# Mutating a minibinder against shikimate kinase

On bacterial shikimate kinase, the surface covered by this 66-residue minibinder has two characters. One part is a helical patch of small hydrophobic side chains beside a tryptophan, and the other is a charged stretch of loops and helices rich in arginine. All structures and binding effects described here are computed, and none has been measured.

Target sequence: MKIILIGCRASGKSTVGRLLSRKLGVPFVDADQLVEKTAGMSIAEMVALKGWQEFRRRETQTLASLQDPSVCVLATGGGVVLADENRRLLKKTGVVIYLKADLPDVVERLRRDAKNTQSRPPLTDGDLIKETRSVLLQRAPLYRSVADYTVETRNKNAEQAAEEIYRQLLEAGIMSKMQTLKQKTIE

Starting binder: MSAYDRLTPGQQKLADRLRAYLRKERGENVTDADLDALEARIAGMTPEEVAELEAYFDSKDRLRAL

Co-folded model of the target and the binder:
């Protein structure tokens, strides 16, 4: 059983996921990083040299490879929900948690990430806001359709979001199921 | 009008950025044919696909800058 984090880019999936994995005492896996490790190249290079279709194929293969009973926290790429097969795999693979971020928070995190790189983005604040809104509108219904739980990230830091997820898993009785599965995996 | 000139401004920005990145990372292993194919792929991308690829690239650069 995997504890799966979905949500748009810059919603904090990796940061929250690492904190949650520590609270649960299980490994953390980043699906995008696993795709890169198995391909031997970055996703940016893969798409540039081989196209989006190759990345989406490998993304699905990576999800399919995670069907074993072991417990981990799995962070996913923002576009993981686009393919029908991926949505079916996510629901089959474990408990799906939607990290829902507000547009202003996503825009600010994206702006901060762009400023911390060697490349200066040519996008204005208006262009960044427009593109981010379009992606959120397109993908939000897909995130909702897959999610078992939703956590609003507005006015929360990553620790608070991880704690809220932990409490929801506890209240839902998922912790008992995890302990059983962790014992079977350890054998 | 060149293939590049037919790209949108967002597509042109991504093409310039990825061309420079690939030349820096792969040097001699990136051919002119690879770069022409890159432009053709970018021409077929939606604005959402462009933005998503930019985000993967921004994330990688941020980690390297640490």
């Amino acid at each position: 059983m995997k504890i799966i984090l979905i949500g748009c880019r810059a919603s904090g999936k990796s940061t929250v996921g690492r904190l949650l994995s520590r609270k649960l005492g299980v490994p953390f896996v980043d699906a995008d990083q696993l795709v890169e490790k198995t391909a031997g190249m970055s996703i940016a290079e893969m798409v540039a040299l081989k196209g989006w279709q190759e990345f989406r194929r490998r993304e699905t293969q990576t999800l399919a490879s995670l069907q074993d009973p072991s417990v981990c926290v799995l962070a996913t790429g923002g576009g993981v929900v686009l393919a029908d097969e991926n949505r079916r795999l996510l629901k089959k693979t474990g408990v799906v948690i939607y990290l829902k971020a507000d547009l202003p928070d996503v825009v600010e995190r994206l702006r901060r990430d762009a400023k911390n790189t060697q490349s200066r983005p040519p996008l204005t604040d208006g262009d960044l806001i427009k593109e981010t809104r379009s992606v959120l509108l397109q993908r939000a219904p897909l995130y909702r359709s897959v999610a078992d739980y939703t956590v609003e990230t507005r006015n929360k830091n990553a620790e608070q979001a991880a704690e809220e997820i932990y409490r929801q898993l506890l209240e839902a009785g998922i912790m008992s199921k995890m302990q059983t599965l962790k014992q079977k995996t350890i054998e | 009008m060149s293939a590049y000139d037919r790209l949108t401004p967002g597509q042109q920005k991504l093409a310039d950025r990825l061309r420079a990145y690939l030349r820096k990372e792969r040097g001699e292993n990136v051919t002119d044919a690879d770069l022409d194919a890159l432009e053709a792929r970018i021409a077929g991308m939606t604005p959402e696909e462009v933005a998503e690829l930019e985000a993967y690239f921004d994330s990688k650069d941020r980690l390297r800058a640490l």

In the starting model, the binder's third helix makes most of the contacts. Its E52, L53 and Y56 gather around target W52, while E52 also pairs with target R56 and R139. The first and second helices rest against the target between E45 and K50. Each candidate is made from the best design so far, called the baseline, and compared with it.

1. Binding is modelled for R26K, and the result is rough parity with the baseline. In the binder's first helix, R26 forms a salt bridge with target E45 and leans on target L49. Lysine gives up the L49 contact but keeps the bridge, which suggests that either positive side chain serves. Binder L18 and E54 pick up contacts with target A48 and R120, respectively. The baseline stays.

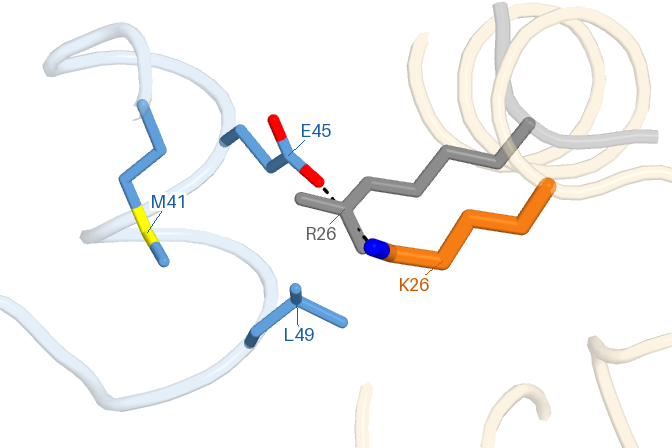
R26K beside target M41, E45 and L49, with the old side chain in gray, the new one in orange and target residues in blue. Dashes in these pictures mark polar contacts in a single prediction; the text follows the consensus of the predictions, so the two can differ.

2. For L22N/M45V/L53V/A55E, the prediction is a far worse binder. In the baseline, binder L22 grazes target L49, M45 lies against target W52, L53 nestles among target A44, V47 and W52, and A55 meets target R9. The candidate cannot be placed reliably on the target. The shorter valines may leave the tryptophan poorly covered, but no single mutation can be blamed.

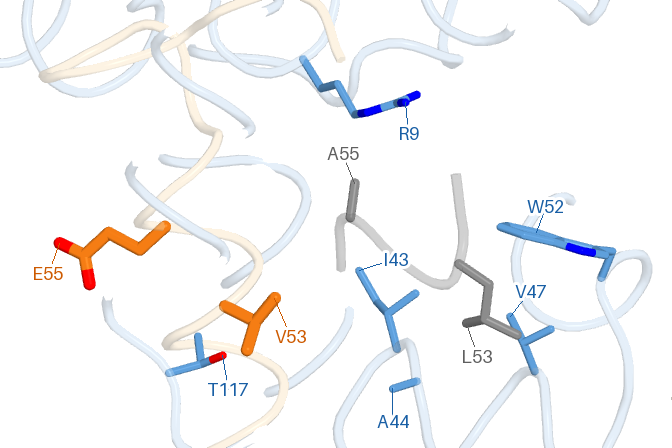
L53V and A55E laid onto the baseline pose, with target R9, I43, A44, V47, W52 and T117.

3. What K13R produces is weaker predicted binding. The lysine, in the binder's first helix, only brushes target P122 and L123, whereas arginine settles against target P121 and L123. The charge is unchanged and the fit looks closer, so the contacts do not explain the loss. K13 is kept.

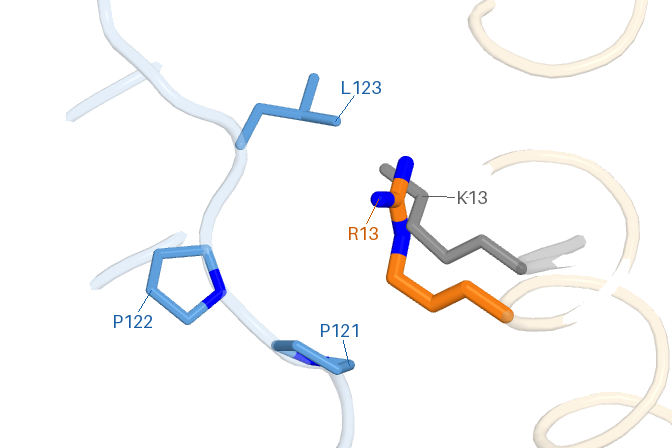
K13R with target P121, P122 and L123.

4. Next is E52I, and the resulting binder is expected to hold far more loosely than the baseline. Binder E52 lies along target W52 and offers its carboxylate to target R56 and R139. Isoleucine is hydrophobic enough for the ring but cannot form salt bridges, a likely reason that no dependable binding arrangement emerges.

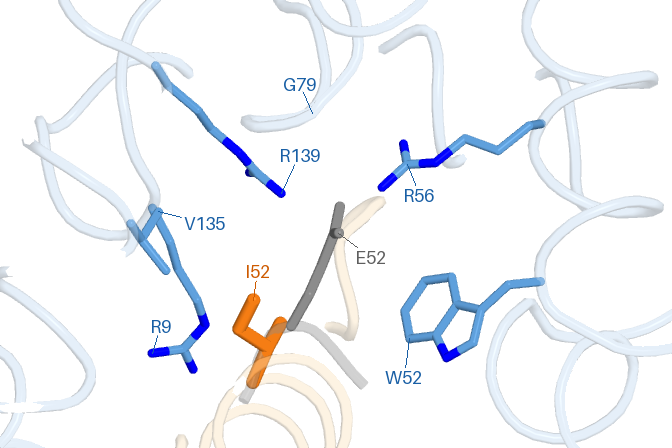
E52I among target R9, W52, R56, G79, V135 and R139.

5. With R17K in place, predicted binding rises sharply. The arginine in the binder's first helix hardly reaches target T117, while lysine rests against target R120, and binder L18 gains a contact with target A48. The slimmer side chain may let this helix seat better, though such modest changes only partly explain so large a gain. This candidate becomes the baseline.

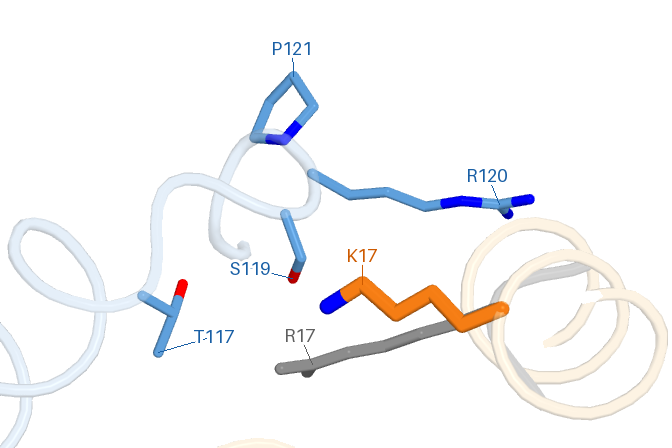
R17K with target T117, S119, R120 and P121.

6. Modelling K17F gives a large loss relative to the baseline. The binder's flexible, charged lysine beside target R120 becomes a rigid aromatic ring, and the binder's position turns uncertain. Rings can stack on arginine, but this site may lack the room or the geometry.

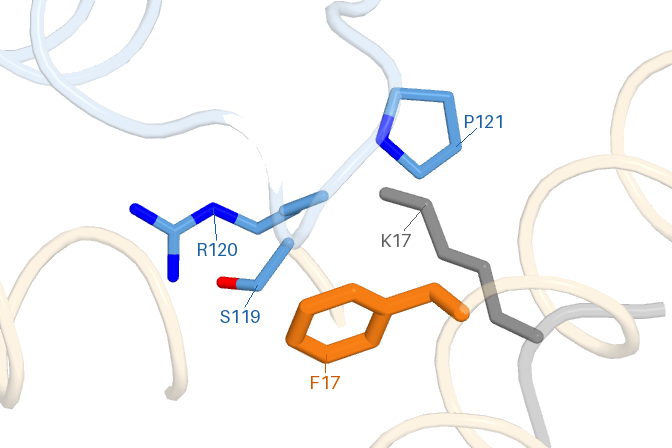
K17F with target S119, R120 and P121.

7. The computed verdict on K17Y is a much poorer binder. Tyrosine brings a ring with a polar hydroxyl to the spot where binder K17 meets target R120, and again no convincing complex forms. Since arginine, phenylalanine and tyrosine all trail lysine, shape seems to matter beyond charge. K17 stays.

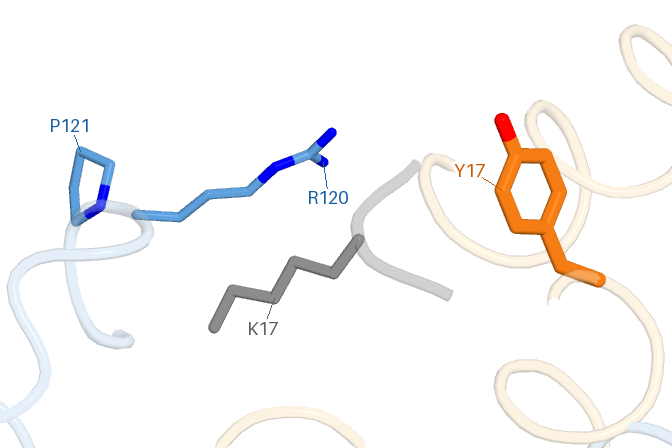
K17Y laid onto the baseline pose, near target R120 and P121.

8. R41E produces far weaker binding in the model. From the binder's second helix, R41 donates a hydrogen bond to the backbone of target A48 and lies across target K50 and G51. Glutamate cannot donate that bond, and its negative charge probably sits badly by the backbone carbonyls at the end of this target helix. The candidate has no clear placement.

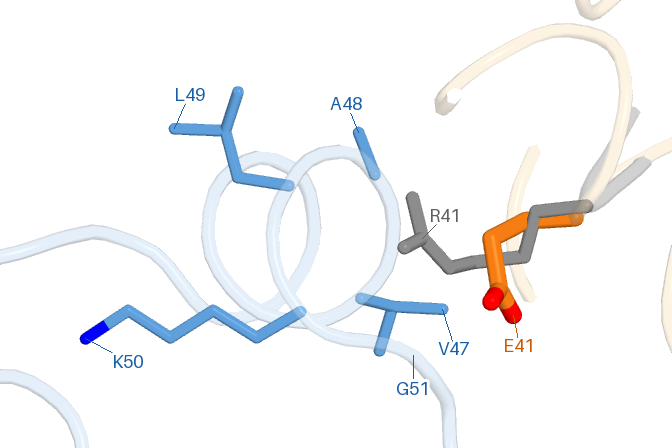
R41E laid onto the baseline pose, with target V47, A48, L49, K50 and G51.

9. The mutation under evaluation is D16Q, and the binder is predicted to hold about as tightly as the baseline. Neither side chain at this first-helix position keeps contact with the target. Elsewhere, binder S59 and the backbone of binder A55 gain hydrogen bonds to target R9, while binder L53 loses touch with target W52. These shifts may offset each other, and the mutation is not carried forward.

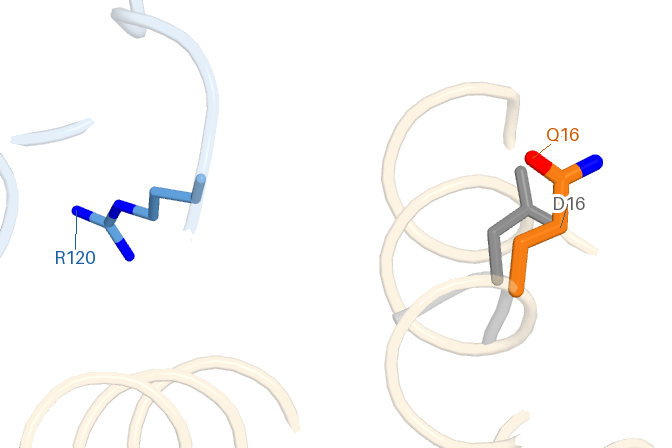
D16Q with target R120.

10. With K17Y/D58Q/D61E/R62G in place, predicted binding falls steeply. Beforehand, binder K17 touches target R120, D58 skims target T117, D61 has no stable partner and R62 rests on target D113. The new complex is too uncertain to read. K17Y causes a large loss by itself and could account for this one, so we learn little about the other mutations.

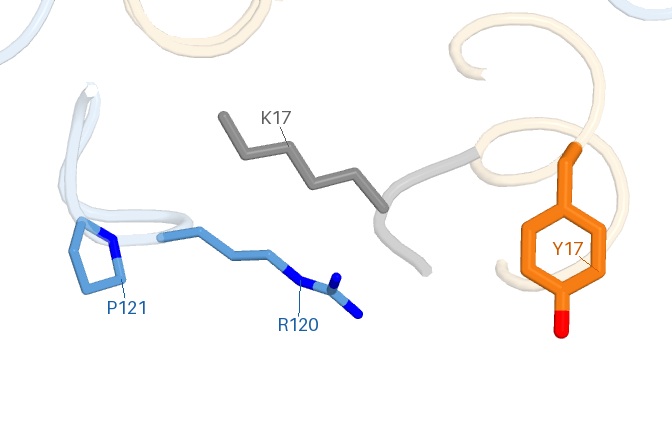
K17Y from this candidate laid onto the baseline pose, beside target R120 and P121.

11. Binding is computed for G10K/R26K/S59E/D61E, and the result is a gain over the baseline. Binder G10 and S59 have no lasting target contacts, but K10 in the first helix forms a salt bridge with target E131, and E59 in the third forms one with target R9. Binder K26 keeps the bridge to target E45, and E61 stays free. Binder K17 loses its contact with target R120, as does Y56 with target F55. The new charge pairs plausibly drive the gain, though neither is added alone. All four mutations enter the baseline.

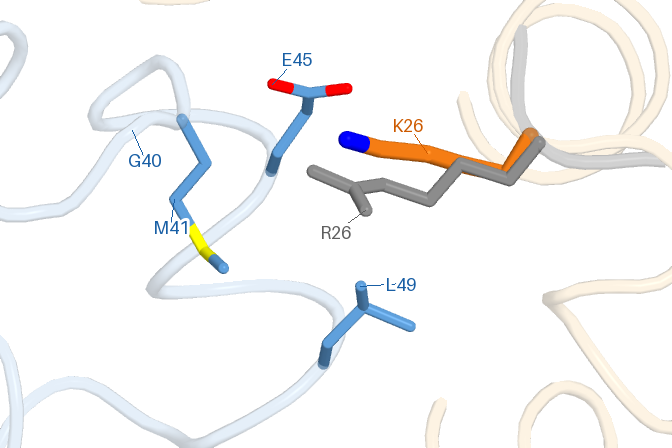
R26K with target G40, M41, E45 and L49.

12. For K13D/K17S/R41V/E52D, the forecast is a far worse binder, with no trustworthy fit to the target. K13D might relieve the repulsion between binder K13 and target R120, and K17 has no steady partner to lose. However, valine cannot reproduce the hydrogen bonds from binder R41 to the backbone of target A48 and L49, and aspartate at binder position 52 may fall short of target R56 and R139. These are the likelier costs, although the effects cannot be separated.

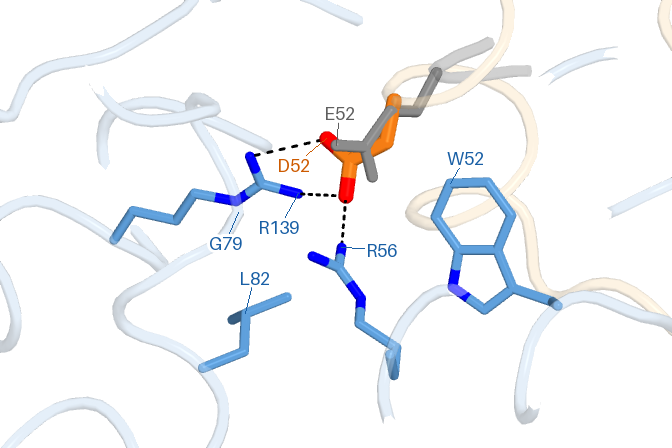
E52D with target W52, R56, G79, L82 and R139.

13. What E59W yields is much weaker predicted binding. Binder E59 pairs with target R9, and tryptophan removes the charge while adding a large ring, leaving the complex unresolved. Earlier baselines manage with serine here, so the bulk probably matters as well as the lost salt bridge.

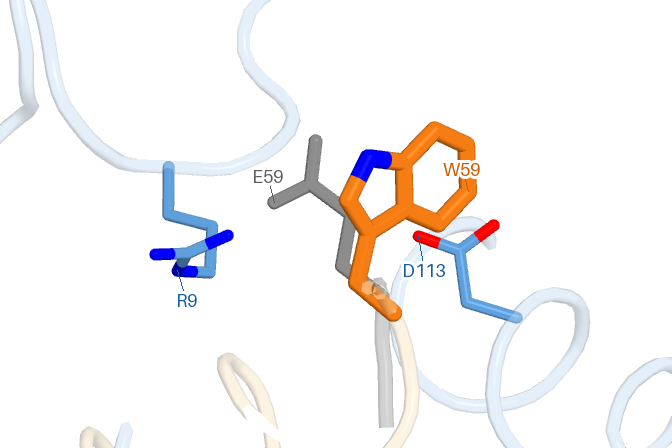
E59W laid onto the baseline pose, with target R9 and D113.

14. The candidate is R62A, and it is expected to bind about as tightly as the baseline. Near the end of the binder's third helix, R62 lies against target D113 and T117, while alanine only grazes target D113 and N116. Binder E48 also loses its packing against target S134. These contacts appear to contribute little, and the baseline keeps R62.

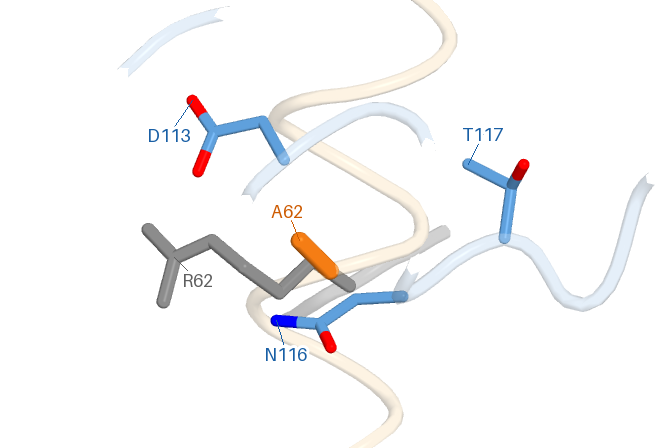
R62A with target D113, N116 and T117.

15. With E52K in place, modelled binding drops a long way. The binder glutamate that bridges to target R56 and R139 becomes a positive residue that should repel them, and no reliable complex is found. Lysine's long chain could in principle still lie on target W52, so this result, like E52I, points to a need for negative charge.

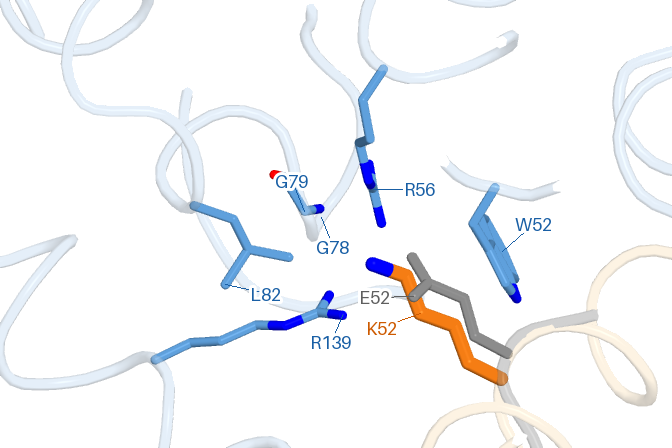
E52K laid onto the baseline pose, with target W52, R56, G78, G79, L82 and R139.

16. Binding is predicted for A51H/E52Y/Y56E/R62I, and the result is a large loss. In the baseline, binder A51 touches target E131, E52 pairs with target R56 and R139, and R62 meets target D113 and T117. Binder Y56 hydrogen-bonds to target D32 and covers target I43 and W52. The candidate has no settled position. Plausibly, E52Y removes an acid where arginines favor one and Y56E adds one beside an aspartate, but neither is tested alone.

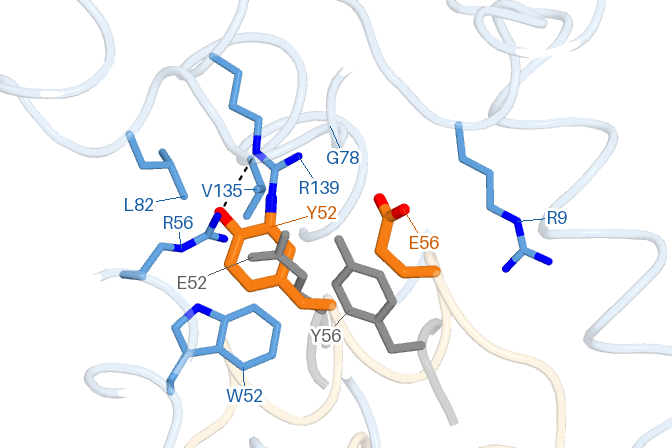
Y56E and E52Y with target R9, W52, R56, G78, L82, V135 and R139.

The best design is candidate 11, which carries G10K/R17K/R26K/S59E/D61E relative to the start. It is predicted to bind far better than the starting binder, and its interface is modelled with confidence.

Final binder: MSAYDRLTPKQQKLADKLRAYLRKEKGENVTDADLDALEARIAGMTPEEVAELEAYFDEKERLRAL

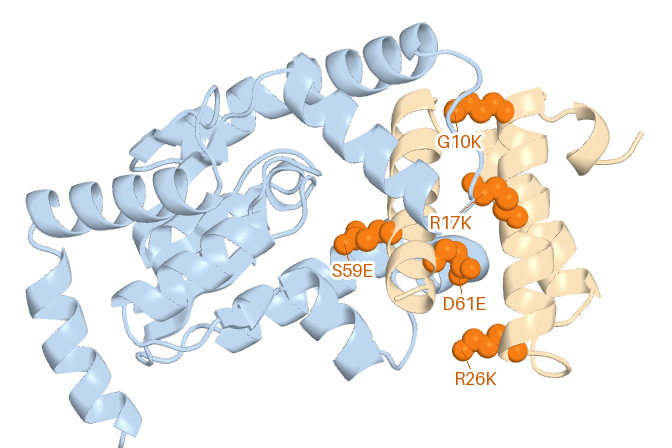
The whole final complex, with the target in pale blue, the binder in pale orange and side chains that differ from the start as orange spheres.

The predictions favor a binder that surrounds target W52 and matches the charges nearby. The clearest preferences are glutamate at binder position 52, facing target R56 and R139, and arginine at binder position 41, bonding to the backbone of target A48 and L49. The binder's hydrophobic M45 and L53 and aromatic Y56 cover the tryptophan, though they are only ever mutated in groups. At binder position 17, lysine is strongly preferred to arginine or an aromatic ring, even though it has no steady contact in the final model.

Around that core, the favored design pairs binder K10 with target E131, binder E59 with target R9, and a positive residue at binder position 26 with target E45. Binder positions 16 and 62 look more forgiving. The models argue against removing or reversing the charge at binder position 52, an acid at 41, bulky rings at 17 or 59, and arginine at 13.